Shaping a nanobody against a Butyrivibrio WXG100 protein

The starting design is a 122-residue nanobody lying across the helices of its target, a Butyrivibrio protein of the WXG100 type VII secretion family.

Target: MAETTGFVGMDVTDVDTQVTLLGTVADNMDELVTSVAGLQAPLEENWKGIEATAATDYLNTLATKMADMSENLRAIASWVTTTKEGYEEVAAQGAQAYGGEA

Starting binder: QVQLVESGGGVVQAGGSLRLSCAASGSISSRSILAWYRQAPGNVRRLVAAIFVRSGRINYEDSVRGRFTISRDNAENTVSLQMNSLKPEDTAIYYCNVLILGRGDGSAENSWGQGTQVTVSS

A model of the two together, with the target as the first chain:
Amino acid sequence: MAETTGFVGMDVTDVDTQVTLLGTVADNMDELVTSVAGLQAPLEENWKGIEATAATDYLNTLATKMADMSENLRAIASWVTTTKEGYEEVAAQGAQAYGGEA
Amino acid sequence: QVQLVESGGGVVQAGGSLRLSCAASGSISSRSILAWYRQAPGNVRRLVAAIFVRSGRINYEDSVRGRFTISRDNAENTVSLQMNSLKPEDTAIYYCNVLILGRGDGSAENSWGQGTQVTVSS
Repeated sequence: MAETTGFVGMDVTDVDTQVTLLGTVADNMDELVTSVAGLQAPLEENWKGIEATAATDYLNTLATKMADMSENLRAIASWVTTTKEGYEEVAAQGAQAYGGEA
Repeated sequence: QVQLVESGGGVVQAGGSLRLSCAASGSISSRSILAWYRQAPGNVRRLVAAIFVRSGRINYEDSVRGRFTISRDNAENTVSLQMNSLKPEDTAIYYCNVLILGRGDGSAENSWGQGTQVTVSS
């Protein structure tokens, strides 16, 4: 893939790599969320009473927070992609102005 | 609230196959984990397989990896467990589970099916 770096304040090749990494980390976190959730039943069934309920509540809280973090990572990746597209448009407009002097 | 209806349990010889199905009624958000658990006699209920709806990421217990396949049908709001190469050790009550994770408040809504018996004879 050809590099499209110009005078903008962003190296677009490095950005694409970082967006991909953010997506990978978010996907891995979603998998970990399933692992955390999967502990609820054995924990409840090995411990009975108020302690088991509290432990299950902590696990559910942890799973929700990890899912929030995964969403935040995807939101960052989306924002970075949108920002990169804006820089690419400005660079293309500049190239058009020089080359397209009609 | 999600209500779950399971089907597909039964008796099968070792080496055989069964397919479990779980129909969910109610809203399934993108922040839901759809899962199958099993409970063998004298043991606790343990995770067999799970899907996180948003990303489609799947987690399998090591002992079923390569033999069981969890899948989801969005249009029918169902989750299925295809169980191949069944062993006597797979004998258990299998439960469908849906866990809906709340946003920003730490809350979760947990729903269980009634269970379906799978018996694998040698």

Every structure and binding effect here is computed, not measured. Numbering is sequential along each chain, not an antibody scheme.

The binder's CDR1 loop reaches target Asp68 and Glu71, CDR2 faces acidic target Asp27, Asp30 and Glu31, and CDR3 covers target Ala63 and Thr64. Its framework rests on target Gly38, Ala41 and Glu45. Each candidate makes swaps in the baseline, the best binder so far.

1. Binder Arg31 forms salt bridges with target Asp68 and Glu71, while Gly106 grazes target Thr64. How do Arg31Tyr and Gly106Val alter the interaction? Result: The predicted interaction is greatly diminished. No reliable pose emerges, so blaming the lost positive charge is only an inference.

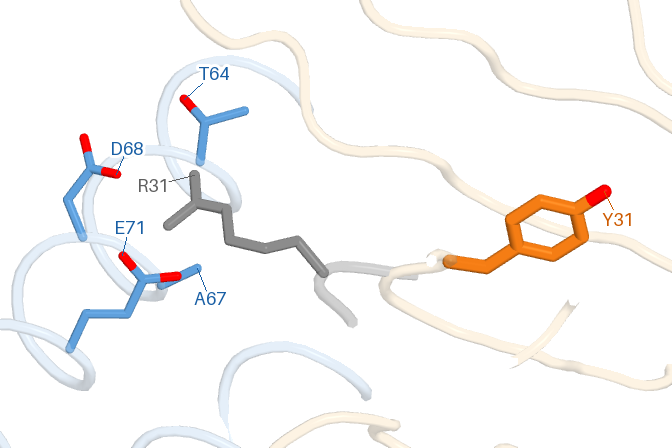
Arg31Tyr overlaid on the earlier pose near target Asp68 and Glu71, with the old side chain gray, the new orange and target residues blue. Each close-up shows one of several predicted models, with close polar atoms joined by dashes; the text counts only contacts that most of the models share.

2. Binder Gly102 and Gly106 both brush target Thr64. Do Gly102Asn and Gly106Thr strengthen the hold? Result: No, predicted binding gets far weaker. The binder's placement is again uncertain; perhaps the loop needs glycine's flexibility.

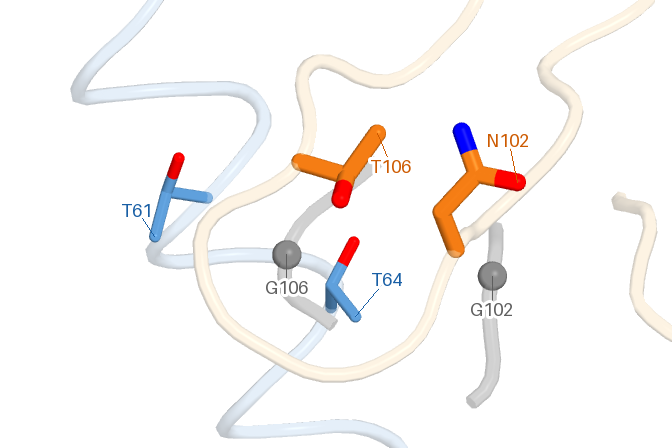
Gly102Asn and Gly106Thr with target Thr61 and Thr64.

3. Binder Leu99 scarcely reaches target Ala37, Gln40 and Asn60, and Asp105 has no lasting contact. With Leu99Gln and Asp105Ser, is binding stronger or weaker? Result: Stronger, as modelled, and this becomes the baseline. Gln99 hydrogen-bonds to target Gln40 and Asn60, while Ser105 stays free. An amide probably suits these polar neighbours better than leucine, though neither swap is tested alone.

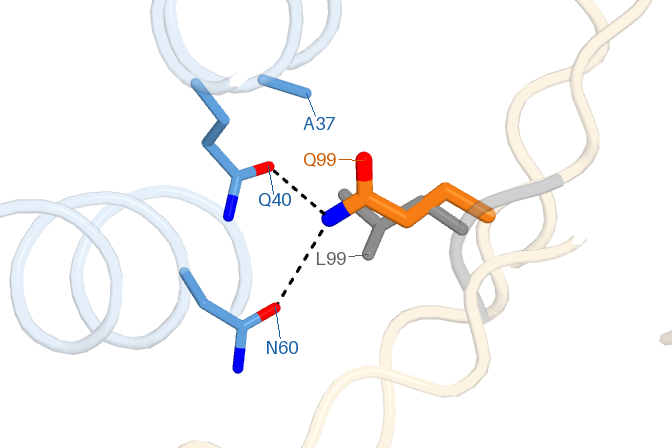
Leu99Gln with target Ala37, Gln40 and Asn60.

4. Binder Phe52 rests against target Asp30 and Val33, Ile58 skims target Glu31, and Ile51 has no steady partner. What's the verdict on Ile51Gln, Phe52Leu and Ile58Lys? Result: Favourable: predicted binding improves, and all three carry forward. Leu52 still meets target Asp30, Lys58 only skims target Glu31, and Gln51 stays free. Added positive charge may suit this acidic patch.

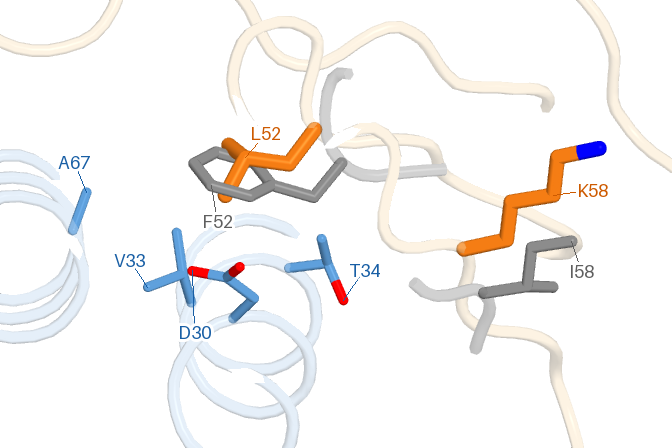
Phe52Leu and Ile58Lys with target Asp30, Val33 and Thr34.

5. Binder Ser55 hydrogen-bonds to target Asp30, while Ser107 makes no stable contact. How does affinity change with Ser55Arg and Ser107Lys? Result: Predicted affinity falls. Lys107 finds no partner. Arg55 forms a salt bridge with target Asp30 but approaches target Arg74, where repulsion may offset the gain.

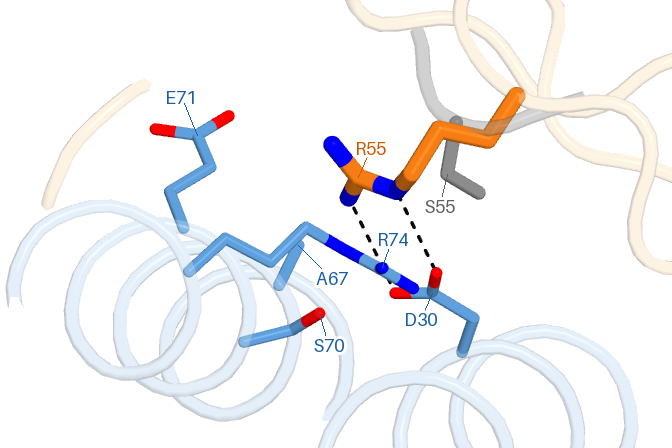
Ser55Arg with target Asp30, Glu71 and Arg74.

6. Binder Ser55 therefore still bonds to target Asp30; Gly56 and Glu109 lack steady contacts. How do Ser55Arg, Gly56Lys and Glu109Tyr alter the interaction? Result: The predicted interaction is enhanced, giving a new baseline. Arg55 repeats its contacts from candidate 5, and binder Arg57 gains a hydrogen bond to target Asn28. Lys56 and Tyr109 stay free, so the benefit may be indirect, perhaps a more positive binder facing an acidic surface.

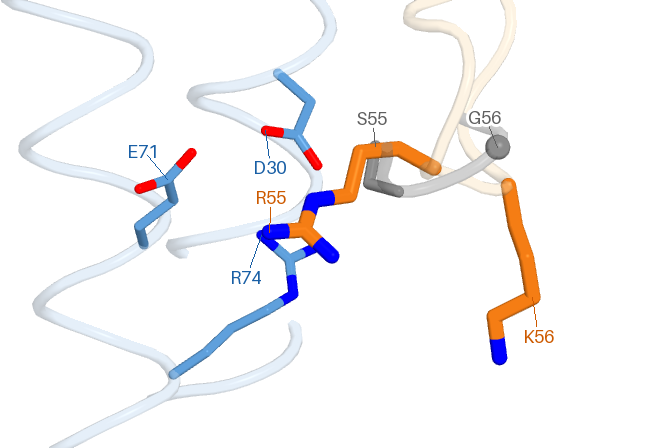
Ser55Arg and Gly56Lys with target Asp30, Glu71 and Arg74.

7. Binder Ile33 leans on target Thr34, and Gly106 now has no steady contact. Do Ile33Phe and Gly106Leu tighten the grip? Result: No, modelled binding gets weaker. Phe33 spreads over target Thr34, Ala37 and Gly38, and Leu106 grazes target Asp57. Binder Leu101 loses target Ala63, suggesting that added bulk disturbs the fit.

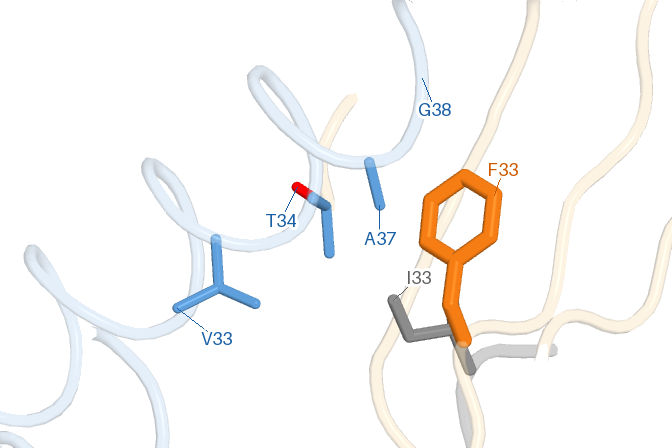
Ile33Phe with target Thr34, Ala37 and Gly38.

8. Binder Arg55 pairs with target Asp30, Asn59 hydrogen-bonds to target Thr34 and Ser35, and Gln99 to target Gln40 and Asn60. Stronger or weaker with Arg55Leu, Asn59Gly and Gln99Arg? Result: Much weaker, by prediction. Leu55 lies against target Asp30, Val33 and Ala67, Gly59 hardly reaches the target, and Arg99 pairs with target Glu44. That new salt bridge probably cannot repay the lost polar contacts.

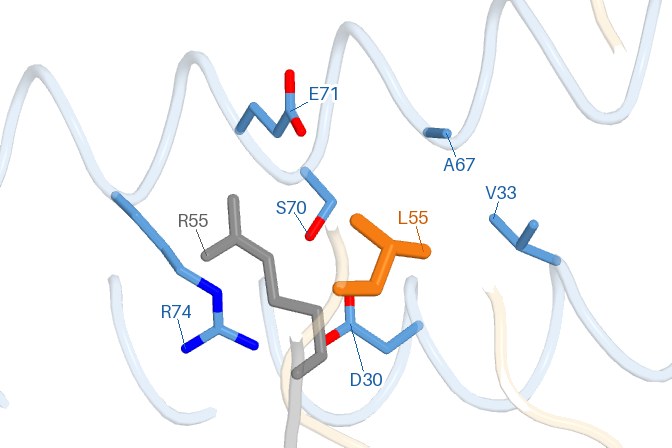
Arg55Leu with target Asp30, Val33 and Ala67.

9. Binder Ile100 brushes target Asn60, and Ser107 is unengaged. What's the verdict on Ile100Ser and Ser107Lys? Result: Neutral. Predicted binding is about unchanged, so the baseline stays. Ser100 and Lys107 merely graze target Asn60 and Asp57 respectively, probably too lightly to matter.

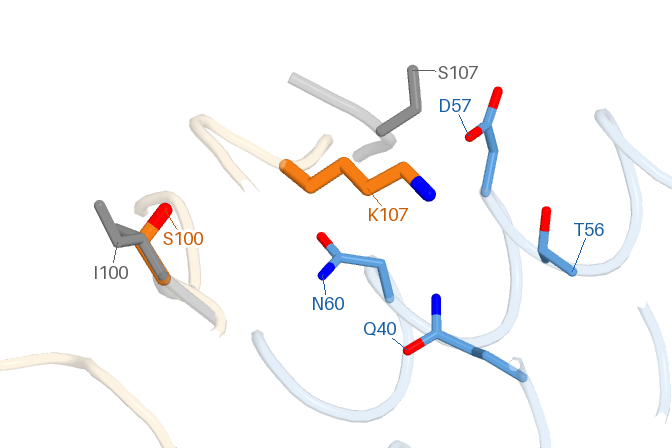
Ile100Ser and Ser107Lys near target Asp57 and Asn60, with the old binder overlaid on the new pose.

10. Binder Asn110 also lacks a steady partner. What happens to affinity when Asn110Asp joins Ile100Ser and Ser107Lys? Result: Predicted affinity holds roughly steady, and the baseline stands. Ser100 skims target Asn60 while Lys107 and Asp110 stay free, suggesting all three positions are peripheral.

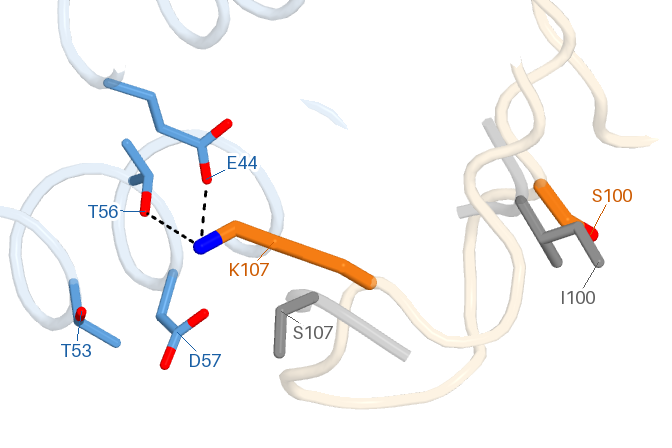
Ile100Ser and Ser107Lys with target Glu44, Thr56 and Asp57.

11. Binder Arg55 pairs with target Asp30, Leu101 covers target Ala63 and Thr64, and Gly102's backbone hydrogen-bonds to that threonine. How do Arg55Leu, Leu101Arg and Gly102Leu alter the interaction? Result: The computed interaction is sharply diminished. Arg101 adds hydrogen bonds to target Asn60 and Thr64, but Leu102 loses the backbone bond. Leu55 lies against target Asp27, Asp30 and Glu31, probably a poor setting for a hydrocarbon.

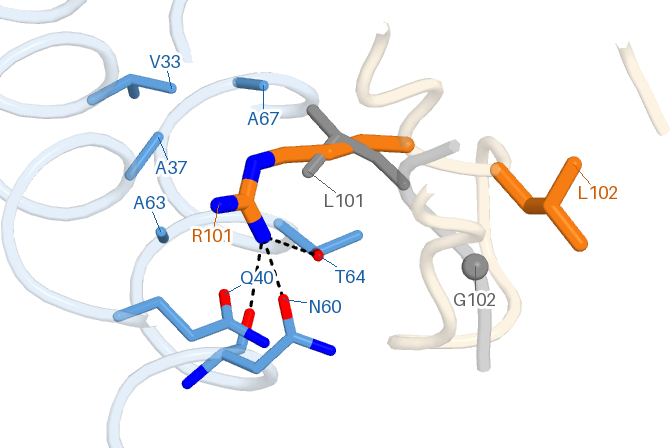
Leu101Arg and Gly102Leu with target Asn60, Ala63 and Thr64.

12. Binder Leu52 touches target Asp30 and Val33, Gln99 bonds to target Gln40 and Asn60, and Leu101 covers target Ala63 and Thr64. Do Leu52Ile, Gln99Tyr and Leu101Phe strengthen the hold? Result: No, predicted binding weakens. Ile52 adds target Thr34, and Phe101 adds target Val33 and Ala67. However, Tyr99 loses the bond to target Gln40, and binder Asn59 its bond to target Ser35; these losses may outweigh the wider packing.

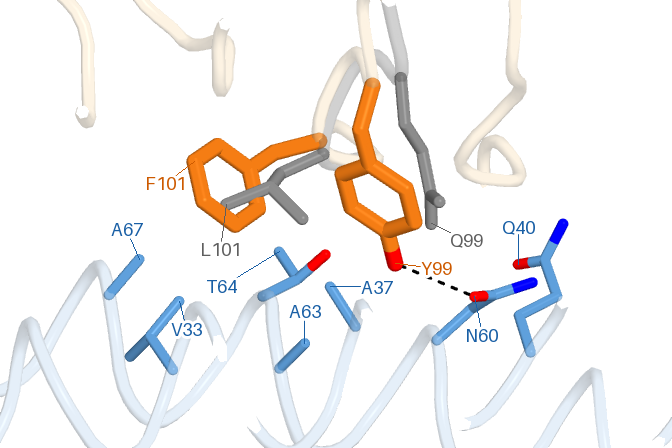
Gln99Tyr and Leu101Phe with target Gln40, Asn60 and Ala63.

13. Binder Ile33 meets target Thr34, Lys58 skims target Glu31, and Gly106 is free. Stronger or weaker with Ile33Leu, Lys58Ala and Gly106Lys? Result: Weaker, as computed. Leu33 keeps its partner, Ala58 has none, and Lys106 forms a salt bridge with target Glu44. The cost may lie elsewhere: binder Arg31 loses target Glu71, and Arg57 loses target Asn28.

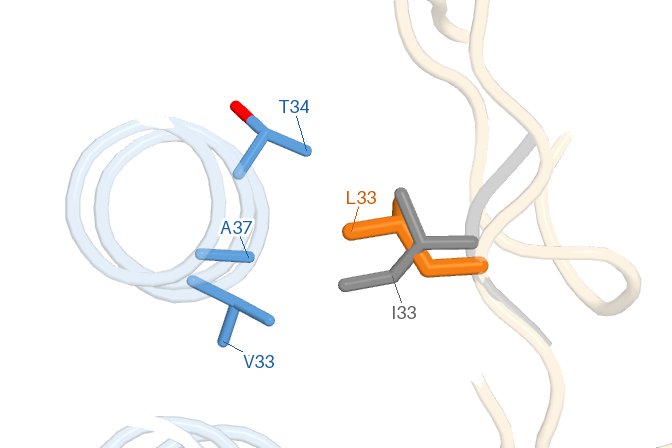
Ile33Leu with target Val33, Thr34 and Ala37.

14. Binder Gln51 grazes target Thr34, Arg55 pairs with target Asp30, and Gln99 links target Gln40 and Asn60. What's the verdict on Gln51Ile, Arg55Ser and Gln99Lys? Result: Unfavourable, with weaker predicted binding. Ile51 is unengaged, Ser55 hydrogen-bonds to target Asp30, and Lys99 bonds to target Gln40 but not Asn60. Losing a salt bridge and an amide that both donates and accepts hydrogen bonds could each contribute.

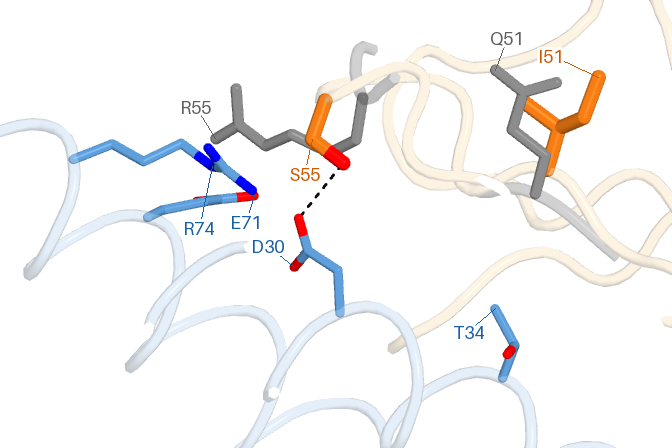
Arg55Ser and Gln51Ile with target Asp30, Thr34 and Arg74.

15. Binder Arg57 bridges target Asp27 and Glu31, Leu101 covers target Ala63 and Thr64, and Gly106 is free. How does affinity respond to Arg57Tyr, Leu101Gly and Gly106Arg? Result: Predicted affinity falls steeply. Tyr57 rests on target Asp30, Glu31 and Thr34, Gly101 offers only a backbone bond to target Thr64, and Arg106 finds no partner. Lost salt bridges and lost packing are both plausible causes.

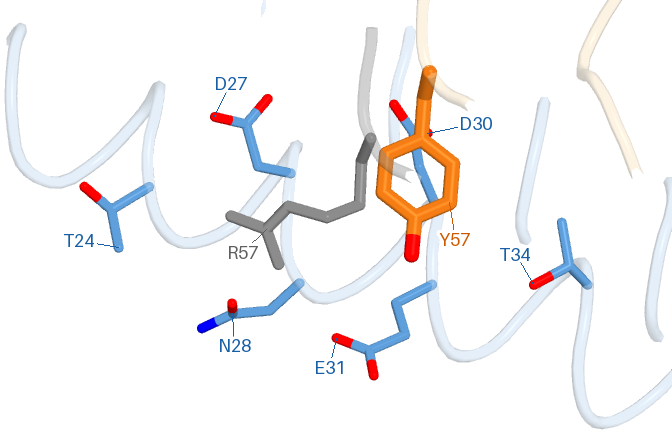
Arg57Tyr with target Asp27, Asp30 and Glu31.

16. Binder Ile33 sits on target Thr34, and Leu101 on target Ala63 and Thr64. How do Ile33Trp and Leu101Ser alter the interaction? Result: The modelled interaction is greatly diminished. Trp33 takes over leucine's former patch, Ser101 only grazes the target around Asn60, and the binder shifts, breaking both salt bridges of its Arg31. Redistributing bulk probably pulls the interface out of register.

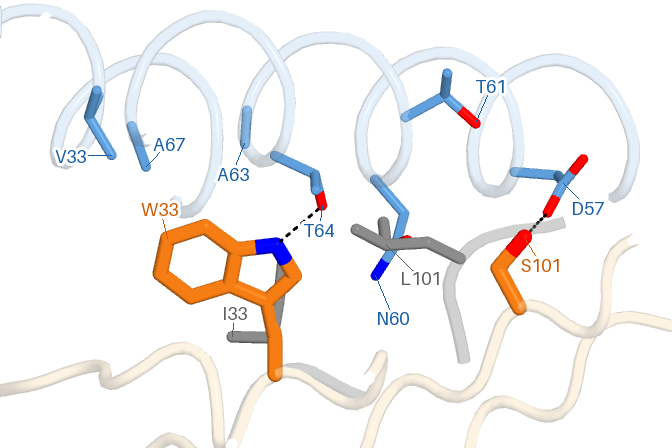
Ile33Trp and Leu101Ser near target Ala63 and Thr64, with the old binder overlaid on the new pose.

The best design overall is candidate 6, predicted to bind far better than the start, with a confidently modelled interface. It carries Ile51Gln, Phe52Leu, Ser55Arg, Gly56Lys, Ile58Lys, Leu99Gln, Asp105Ser and Glu109Tyr.

Final binder: QVQLVESGGGVVQAGGSLRLSCAASGSISSRSILAWYRQAPGNVRRLVAAQLVRRKRKNYEDSVRGRFTISRDNAENTVSLQMNSLKPEDTAIYYCNVQILGRGSGSAYNSWGQGTQVTVSS

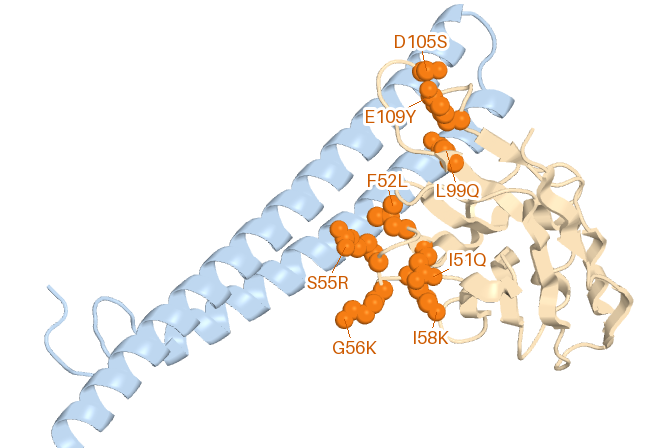
The final complex, with the target pale blue, the binder pale orange and side chains changed from the start as orange spheres.

So what does this target want? The predictions favour positive charge facing its acids: binder Arg31 at target Asp68 and Glu71, and binder Arg57 at target Asp27 and Glu31. Binder Arg55 pairs with target Asp30, though its value seems to depend on accompanying swaps. They favour amides at polar sites, with binder Asn59 at target Thr34 and Ser35, and binder Gln99 at target Gln40 and Asn60. Medium aliphatic side chains suit binder positions 33, 52 and 101, while framework Tyr37, Val44, Leu47 and Trp112 supply further packing.

Because swaps come in groups, the warnings are tentative: the predictions disfavour aromatics at binder position 33, tiny residues at 101, leucine at 55, replacing Gly102, and trading established salt bridges or hydrogen bonds for extra packing.